Substitutions in an antibody Fv designed against a DUF3539 family protein

The target was a DUF3539 family protein from Cyanobacteriota: MNSESPETYINHPTWGLLYRISMVDENQELFTTLYAQRLFFVVTTEAKAMKFQPIGRTEARMMLENRMRTLRRSGPPQEYDQLQSVFQRTFQ

The starting heavy (HC) and light (LC) chains, each numbered sequentially, were: VH: EVQLVESGGGLVKPGGSLRLSCAASGFTFSKYMMSWVRQTPEKRLEWVATIGVVPGITYFPDSVQGRFTISRDNAKNSLYLQMNSLRAEDTAVYYCARGPQKGPLGFMDSWGQGTTVTVSS VL: DIVMTQTPLSLSVTPGQPASISCKSSQSLLVPDAPSPLNWYLQKPGQSPQLLIYLASNRASGVPDRFSGSGSGTDFTLKISRVEAEDVGVYYCLQTLDTVLTFGGGTKVEIK

Structure prediction before any mutation:
């Protein structure tokens, strides 16, 4: 399992290195900071640009819970297990 | 004593190419994002390119996308901007700028002295 | 792209008097639980730009406390409590919320 690919990280001009938590929608992914103050961004990739939507911790948690519910219902079990582990490290 | 020194500017005809270099010293170069910013003759500042610390992660505005390439050589503490298909609107002073590293620090907290690119028939 | 609009375009100030520069963004720069990613630079005559303020209100190293930044959302202000001769130059704001970075058009500050 490759967890250190370039697609797992992006560089933010202000916040530095961000880690991808989960896909949220087809062209939207949830990212978080790598330091104690957890900030969250929904990143939309359009053509050759990235747009950052800052969101609060509660909204980020709800997005991840919705994604886990979807994966449990109709997704691959291994993807669900991985996301659940990320959820525990990030929010609990 | 962070130092950034740009070079490689000059006069070039439309459609030509130039390669700019930026020599860095006084900090751990490999840990910082690096950027190029240009200042037009009208004194407007325009961001041109950014390269992250993770290899292959680069960002460009639409105005230079596909024409400019940014790269770095961490062993040589050097940043590069390859400019192709140059246009008159690319005429500017090009600055190399540092930042950020990790966490919420100031962006572009150190700038070089600039190198002048003139694109003219 | 996020458009940054600075006002005024120029400012003529008597030494020792305060100055105020506005920067407005076309989109909110609000980041929950964090300062806004809005930066201020000064370019003194014949020099390259230098960072004054980052994250809306943090002074960069070596910047005198007569400089202060404030604001949130779309409206940001740089204030100089007492303008000195060394403060002349062009002031620029920069948003770093997106990876497409945009500067304001600049505000020229002069001593009269």
């Amino acid at each position: 399992m490759n967890s250190e690919s370039p697609e797992t990280y992006i560089n933010h001009p202000t916040w530095g290195l961000l880690y991808r938590i989960s896909m949220v929608d087809e062209n939207q992914e949830l990212f978080t900071t790598l330091y104690a103050q957890r900030l969250f961004f929904v990143v939309t990739t359009e053509a050759k640009a990235m747009k950052f939507q800052p969101i609060g911790r509660t909204e980020a948690r709800m997005m991840l819970e919705n994604r886990m519910r979807t994966l449990r219902r109709s997704g691959p079990p291994q993807e669900y297990d991985q996301l659940q582990s990320v959820f525990q490290r990030t929010f609990q | 004593e962070v130092q950034l020194v740009e070079s490689g500017g000059g006069l070039v005809k439309p459609g030509g190419s130039l390669r700019l270099s930026c020599a860095a010293s006084g900090f751990t170069f490999s840990k910082y994002m690096m950027s190029w910013v240009r200042q037009t003759p009208e004194k407007r500042l325009e961001w041109v390119a950014t390269i992250g610390v993770v290899p292959g992660i680069t960002y460009f505005p639409d105005s230079v996308q596909g024409r400019f390439t940014i790269s770095r050589d961490n062993a040589k503490n050097s940043l590069y901007l390859q400019m192709n298909s140059l246009r008159a609107e690319d005429t500017a002073v090009y600055y190399c700028a540092r930042g950020p590293q990790k966490g919420p620090l100031g962006f572009m907290d150190s700038w070089g002295q600039g190198t002048t690119v003139t694109v003219s028939s | 792209d996020i458009v940054m609009t600075q006002t005024p375009l120029s400012l003529s100030v008597t030494p020792g008097q305060p100055a105020s520069i506005s920067c407005k963004s076309s989109q909110s720069l609000l980041v929950p639980d964090a300062p806004s990613p809005l930066n201020w630079y000064l370019q003194k005559p014949g020099q390259s730009p230098q960072l004054l303020i980052y994250l809306a209100s943090n002074r960069a190293s070596g910047v005198p406390d007569r400089f202060s930044g404030s604001g949130s959302g779309t409206d940001f202000t740089l204030k100089i409590s007492r303008v000195e001769a060394e403060d002349v130059g062009v002031y620029y704001c920069l948003q770093t919320l997106d990876t497409v970075l945009t500067f304001g058009g600049g505000t020229k500050v002069e001593i009269k």

All structures and changes in binding were computational predictions, and none was checked by experiment.

In round 1, HC L105G + LC P32A was predicted to weaken recognition of the target, and the starting design remained the parent sequence. LC Pro32 had rested against target Pro54, Ile55 and Gly56, whereas HC Leu105 only grazed target Thr14. The variant could not be placed reliably. Losing the proline ring or loosening the HC loop with glycine could each have contributed.

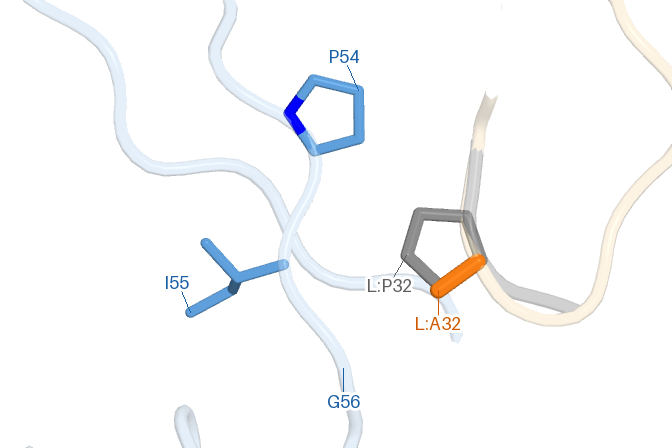
LC P32A is shown with the old side chain in gray, the new one in orange and target Pro54, Ile55 and Gly56 in blue. In every panel, a dashed line is a polar contact in that particular model; the text counts only contacts that most of the models share.

In round 2, HC P100S + LC L97K was judged a loss for predicted binding and was discarded. HC Pro100 had contacted target Pro13, while LC Leu97 lay against target Pro54 and made a backbone hydrogen bond to target His12. No dependable binding mode emerged, possibly because polar side chains suited these nonpolar rings poorly.

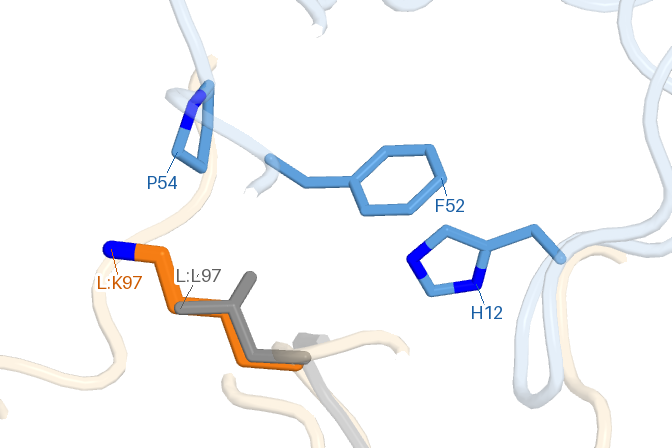
LC L97K is overlaid on the parent pose near target His12, Phe52 and Pro54.

In round 3, variant HC G52H + LC A34W was modelled as a poorer binder and was not kept. LC Trp34 retained the alanine's contacts with target Trp15 and Leu39 and added Gln37, while HC residue 52 still only brushed target Asn11. The Fv shifted, however. Despite gains elsewhere, HC Met33 and Val53 lost their interactions with target Asn11, and HC Pro100 left target Pro13, suggesting that the added bulk disturbed the fit.

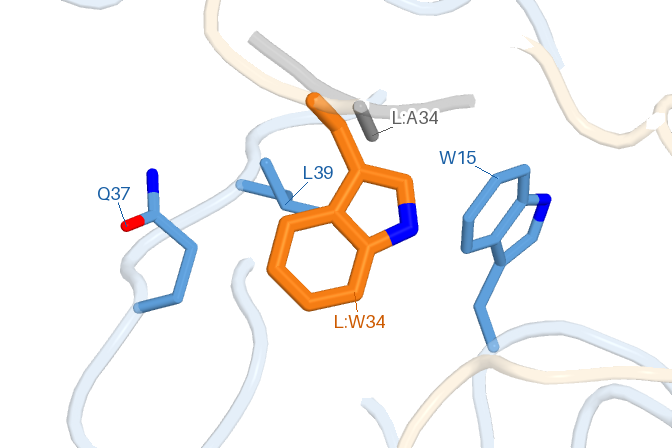
LC A34W is shown with target Trp15, Gln37 and Leu39.

With HC I57Y+L105K in round 4, predicted binding was about level with the parent sequence, which was retained. HC Ile57 had scarcely reached target Asn11, whereas tyrosine met target Ile10 and hydrogen-bonded to the Tyr9 backbone. HC Lys105 made no lasting contact. The tyrosine's interactions either added little or were offset by the lysine.

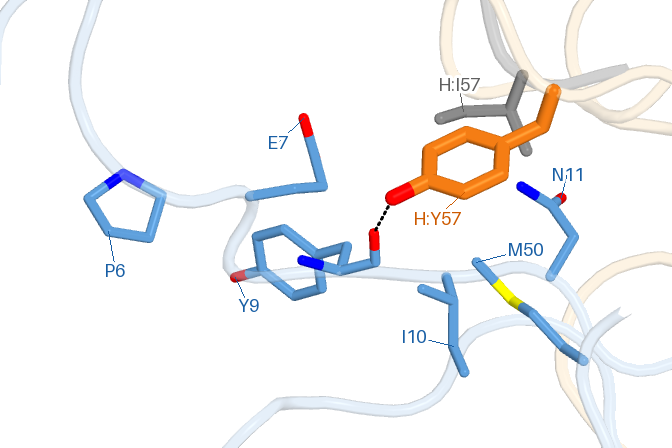
HC I57Y is shown with target residues including Tyr9, Ile10 and Asn11.

Following HC L105R + LC L30F in round 5, computed binding was essentially unaltered, and the parent sequence stood. Before and after, HC residue 105 merely skimmed target Thr14, as LC residue 30 did target Pro54. Such marginal contact probably explained the tolerance.

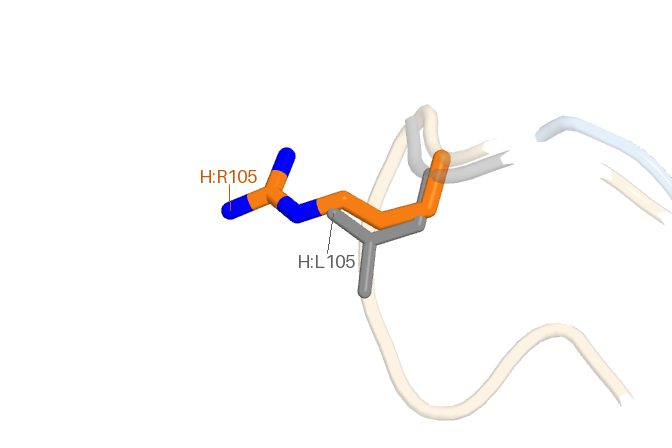
HC L105R is shown with no target residue close enough to draw.

In round 6, LC P32L+D33Y was expected to make the Fv a weaker binder and was rejected. It replaced the proline lying against target Pro54, Ile55 and Gly56, and an aspartate at the fringe of target Gln37 and Leu39. No reliable complex was obtained. Leucine is nonpolar but lacks proline's backbone constraint, which may have mattered, although the bulky tyrosine could also have interfered.

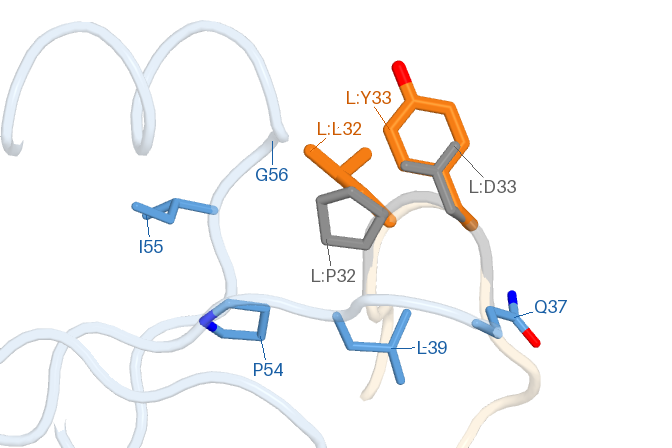
LC P32L+D33Y is shown with target Gln37, Leu39, Pro54, Ile55 and Gly56.

In round 7, LC P32G+T96A was predicted to impair recognition severely and was dropped. LC Thr96 had touched target Pro13 and hydrogen-bonded to target Thr14 through both backbone and side chain. The variant's placement was uncertain. Alanine removed the hydroxyl and glycine probably loosened its loop, but their effects could not be separated.

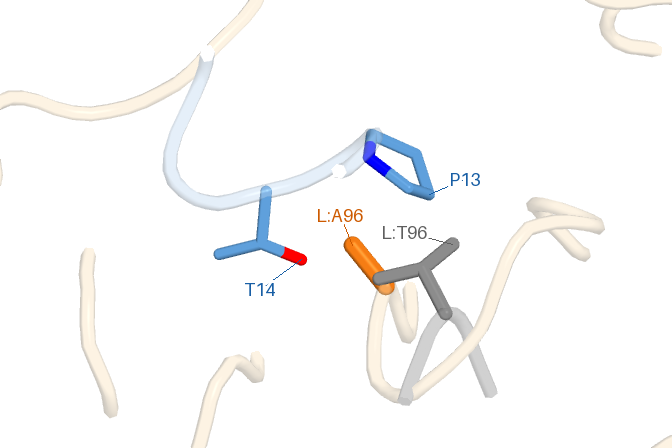
LC T96A is shown with target Pro13 and Thr14.

In round 8, HC I57W + LC L30Y counted as a gain in predicted binding and became the parent sequence. Unlike the isoleucine, HC Trp57 packed against target Ile10 and Met50, while LC Tyr30 remained at the margin of target Pro54. A broad indole covering nonpolar side chains was the likelier explanation, though neither substitution was tested alone.

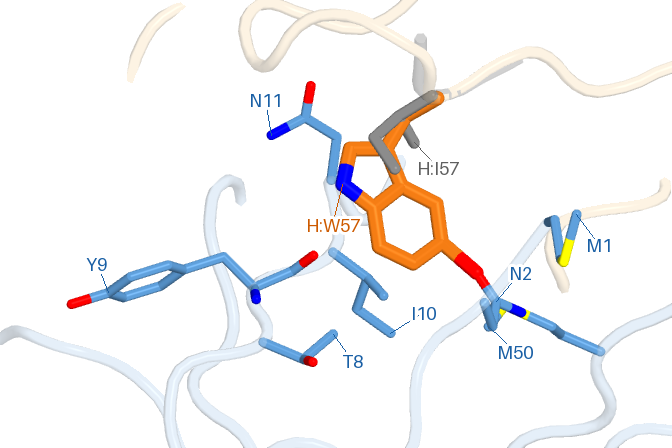
HC I57W is shown with target residues including Ile10, Asn11 and Met50.

In round 9, variant HC P55G+M108I behaved computationally as a compromised binder and was set aside. Neither position engaged the target steadily before or after, but the backbone hydrogen bond from HC Val53 to target Asn11 disappeared. This suggested an indirect effect on loop shape.

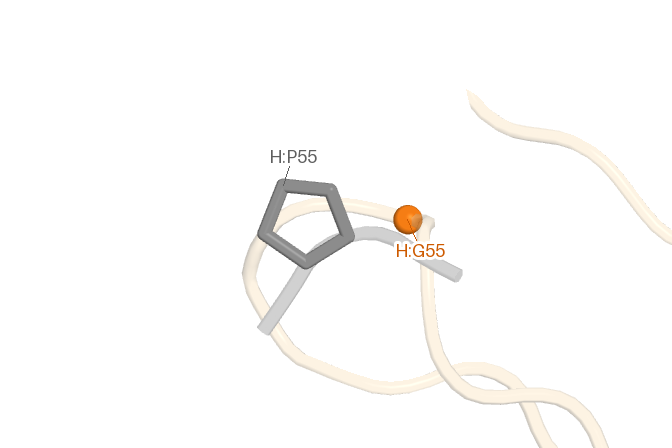
HC P55G is shown with the parent overlaid on the new pose and no target residue within drawing range.

With HC P55G+G99F in round 10, predicted binding fell far below that of the parent sequence, which was kept. Neither original residue had a persistent target contact, and the variant had no trustworthy pose, so the contacts did not explain the loss.

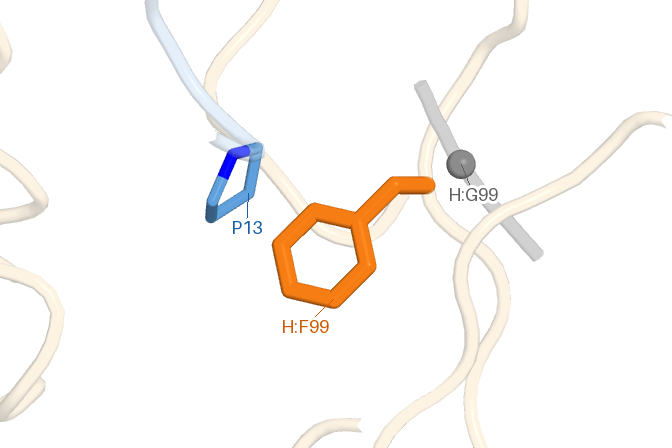
HC G99F is shown with target Pro13.

Following HC G99F+P100L in round 11, modelled binding was enhanced, and both substitutions were carried forward. HC Phe99 took over the packing against target Pro13 from HC residue 100. HC Leu105 reached target Trp15, and new backbone hydrogen bonds joined HC Gly106 to target Thr14 and LC Leu97 to target Trp15. HC Pro104, HC Phe107 and LC Pro37 gave up contacts with target Trp15, Pro13 and Thr14, respectively. Given round 10, phenylalanine seemed to depend on context, perhaps fitting only once the adjacent proline was replaced.

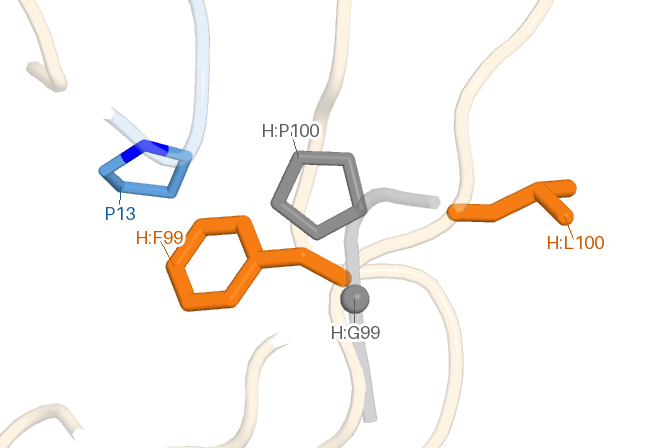
HC G99F+P100L is shown near target Pro13, with the parent overlaid on the new pose.

In round 12, HC P104W + LC D98E was expected to render binding much weaker and was rejected. HC Pro104 had lain against target Tyr35, and LC Asp98 had contacted target Lys51 and hydrogen-bonded to target His12 and Phe52. In the shifted complex, the tryptophan met target Phe40, Arg57 and Phe91, while the glutamate hardly reached target Glu65. A salt bridge from LC Asp1 to target Lys51 was lost, as were hydrogen bonds from HC Val53 to target Asn11 and LC Thr99 to target Met50. Either larger side chain may have displaced the Fv.

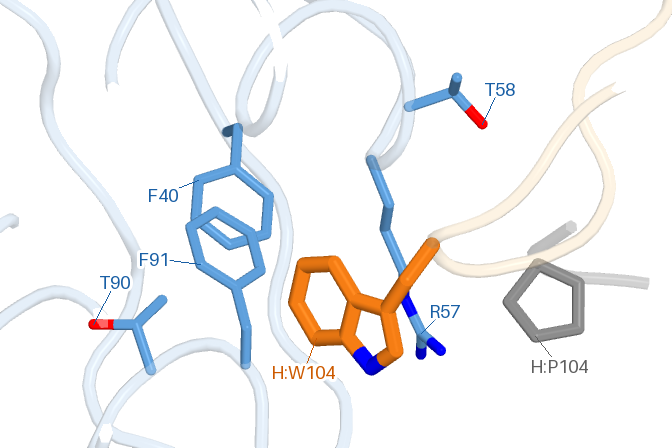
HC P104W is shown in an overlay on the new pose, with target residues including Phe40, Arg57 and Phe91.

In round 13, HC P55G+K102P was predicted to improve recognition and entered the parent sequence. Neither position held a steady target contact, but HC Trp57 gained a hydrogen bond to the target Tyr9 backbone and contact with target Leu17. Altered loop conformations may have seated the indole better. Because HC P55G had also appeared in two unfavorable pairs, it could not be credited alone.

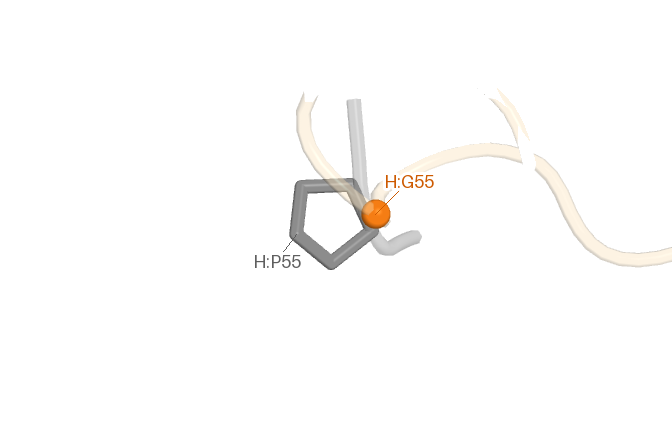
HC P55G is shown with no target residue near enough to draw.

In round 14, HC W57S+L105D was judged a large loss for predicted binding and was discarded. HC Trp57 had engaged target Tyr9, Ile10, Asn11 and Leu17, and HC Leu105 had leaned on target Trp15. The Fv adopted a different pose, in which the serine hydrogen-bonded to target Glu59 and touched Met63, and the aspartate formed a salt bridge with target Arg57. These interactions apparently could not replace the nonpolar packing.

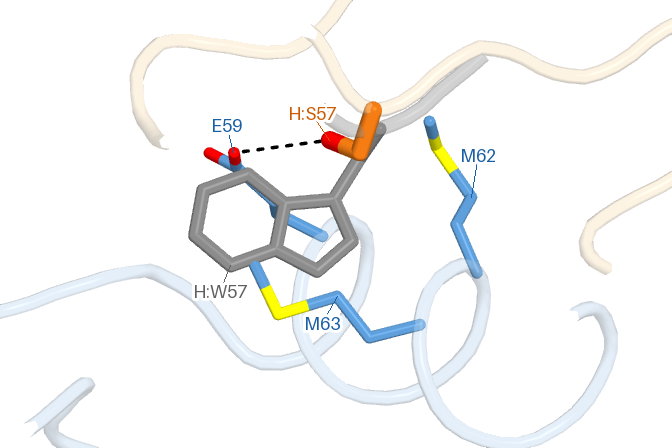
HC W57S is shown in an overlay on the new pose, with target Glu59, Met62 and Met63.

In round 15, variant LC P32G+L97F was modelled as a far poorer binder and was not adopted. LC Leu97 had nestled among target Trp15, Phe52 and Pro54, with backbone hydrogen bonds to target His12 and Trp15. No convincing pose was found. Phenylalanine may have crowded this site, but losing LC Pro32 and its packing could also have accounted for the result.

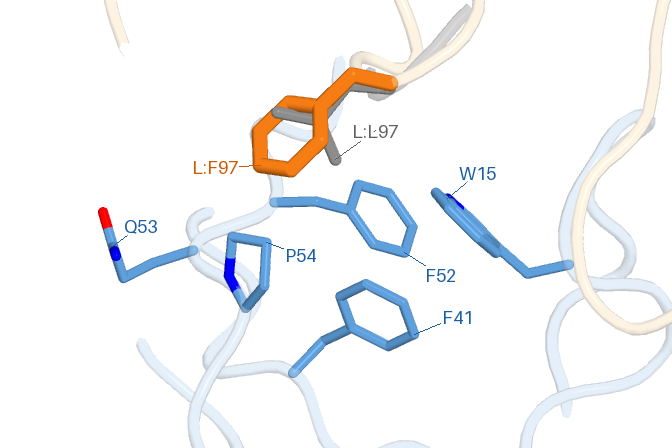
LC L97F is overlaid on the parent pose, with target residues including Trp15, Phe52 and Pro54.

The best design came from round 13, carried HC P55G+I57W+G99F+P100L+K102P + LC L30Y, and was predicted to bind far better than the starting Fv: VH: EVQLVESGGGLVKPGGSLRLSCAASGFTFSKYMMSWVRQTPEKRLEWVATIGVVGGWTYFPDSVQGRFTISRDNAKNSLYLQMNSLRAEDTAVYYCARFLQPGPLGFMDSWGQGTTVTVSS VL: DIVMTQTPLSLSVTPGQPASISCKSSQSLYVPDAPSPLNWYLQKPGQSPQLLIYLASNRASGVPDRFSGSGSGTDFTLKISRVEAEDVGVYYCLQTLDTVLTFGGGTKVEIK

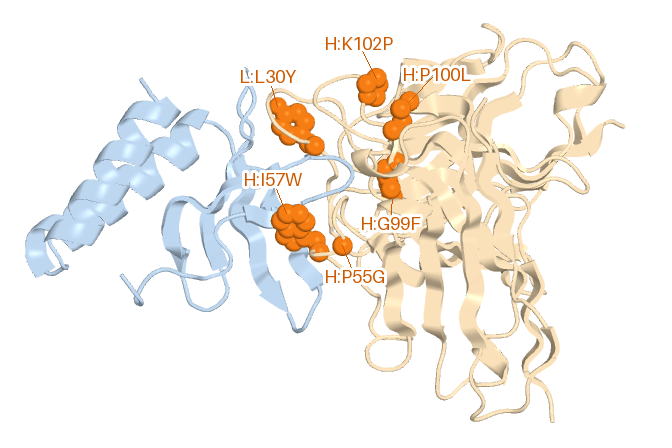
The final complex is shown with the target in pale blue, the Fv in pale orange and side chains that differ from the start as orange spheres.

Overall, the predictions favored nonpolar packing and backbone hydrogen bonds around the target loop from His12 to Trp15 and its neighboring strands. On HC, this meant tryptophan at 57 against target Ile10 and Leu17, phenylalanine at 99 (paired with leucine at 100) against target Pro13, and leucine at 105 against target Trp15. HC Met33 and Tyr59, never varied, held target Asn11. On LC, the favored residues were a rigid proline at 32 against target Pro54 to Gly56, a hydrogen-bonding threonine at 96 for target Thr14, leucine at 97 among target Trp15, Phe52 and Pro54, and a short aspartate at 98 beside target Lys51. Although all the evidence came from paired substitutions, the predictions disfavored replacing LC Pro32, putting small polar residues at HC 57 and 105, and adding bulk at HC 52 and 104 or LC 34 and 98.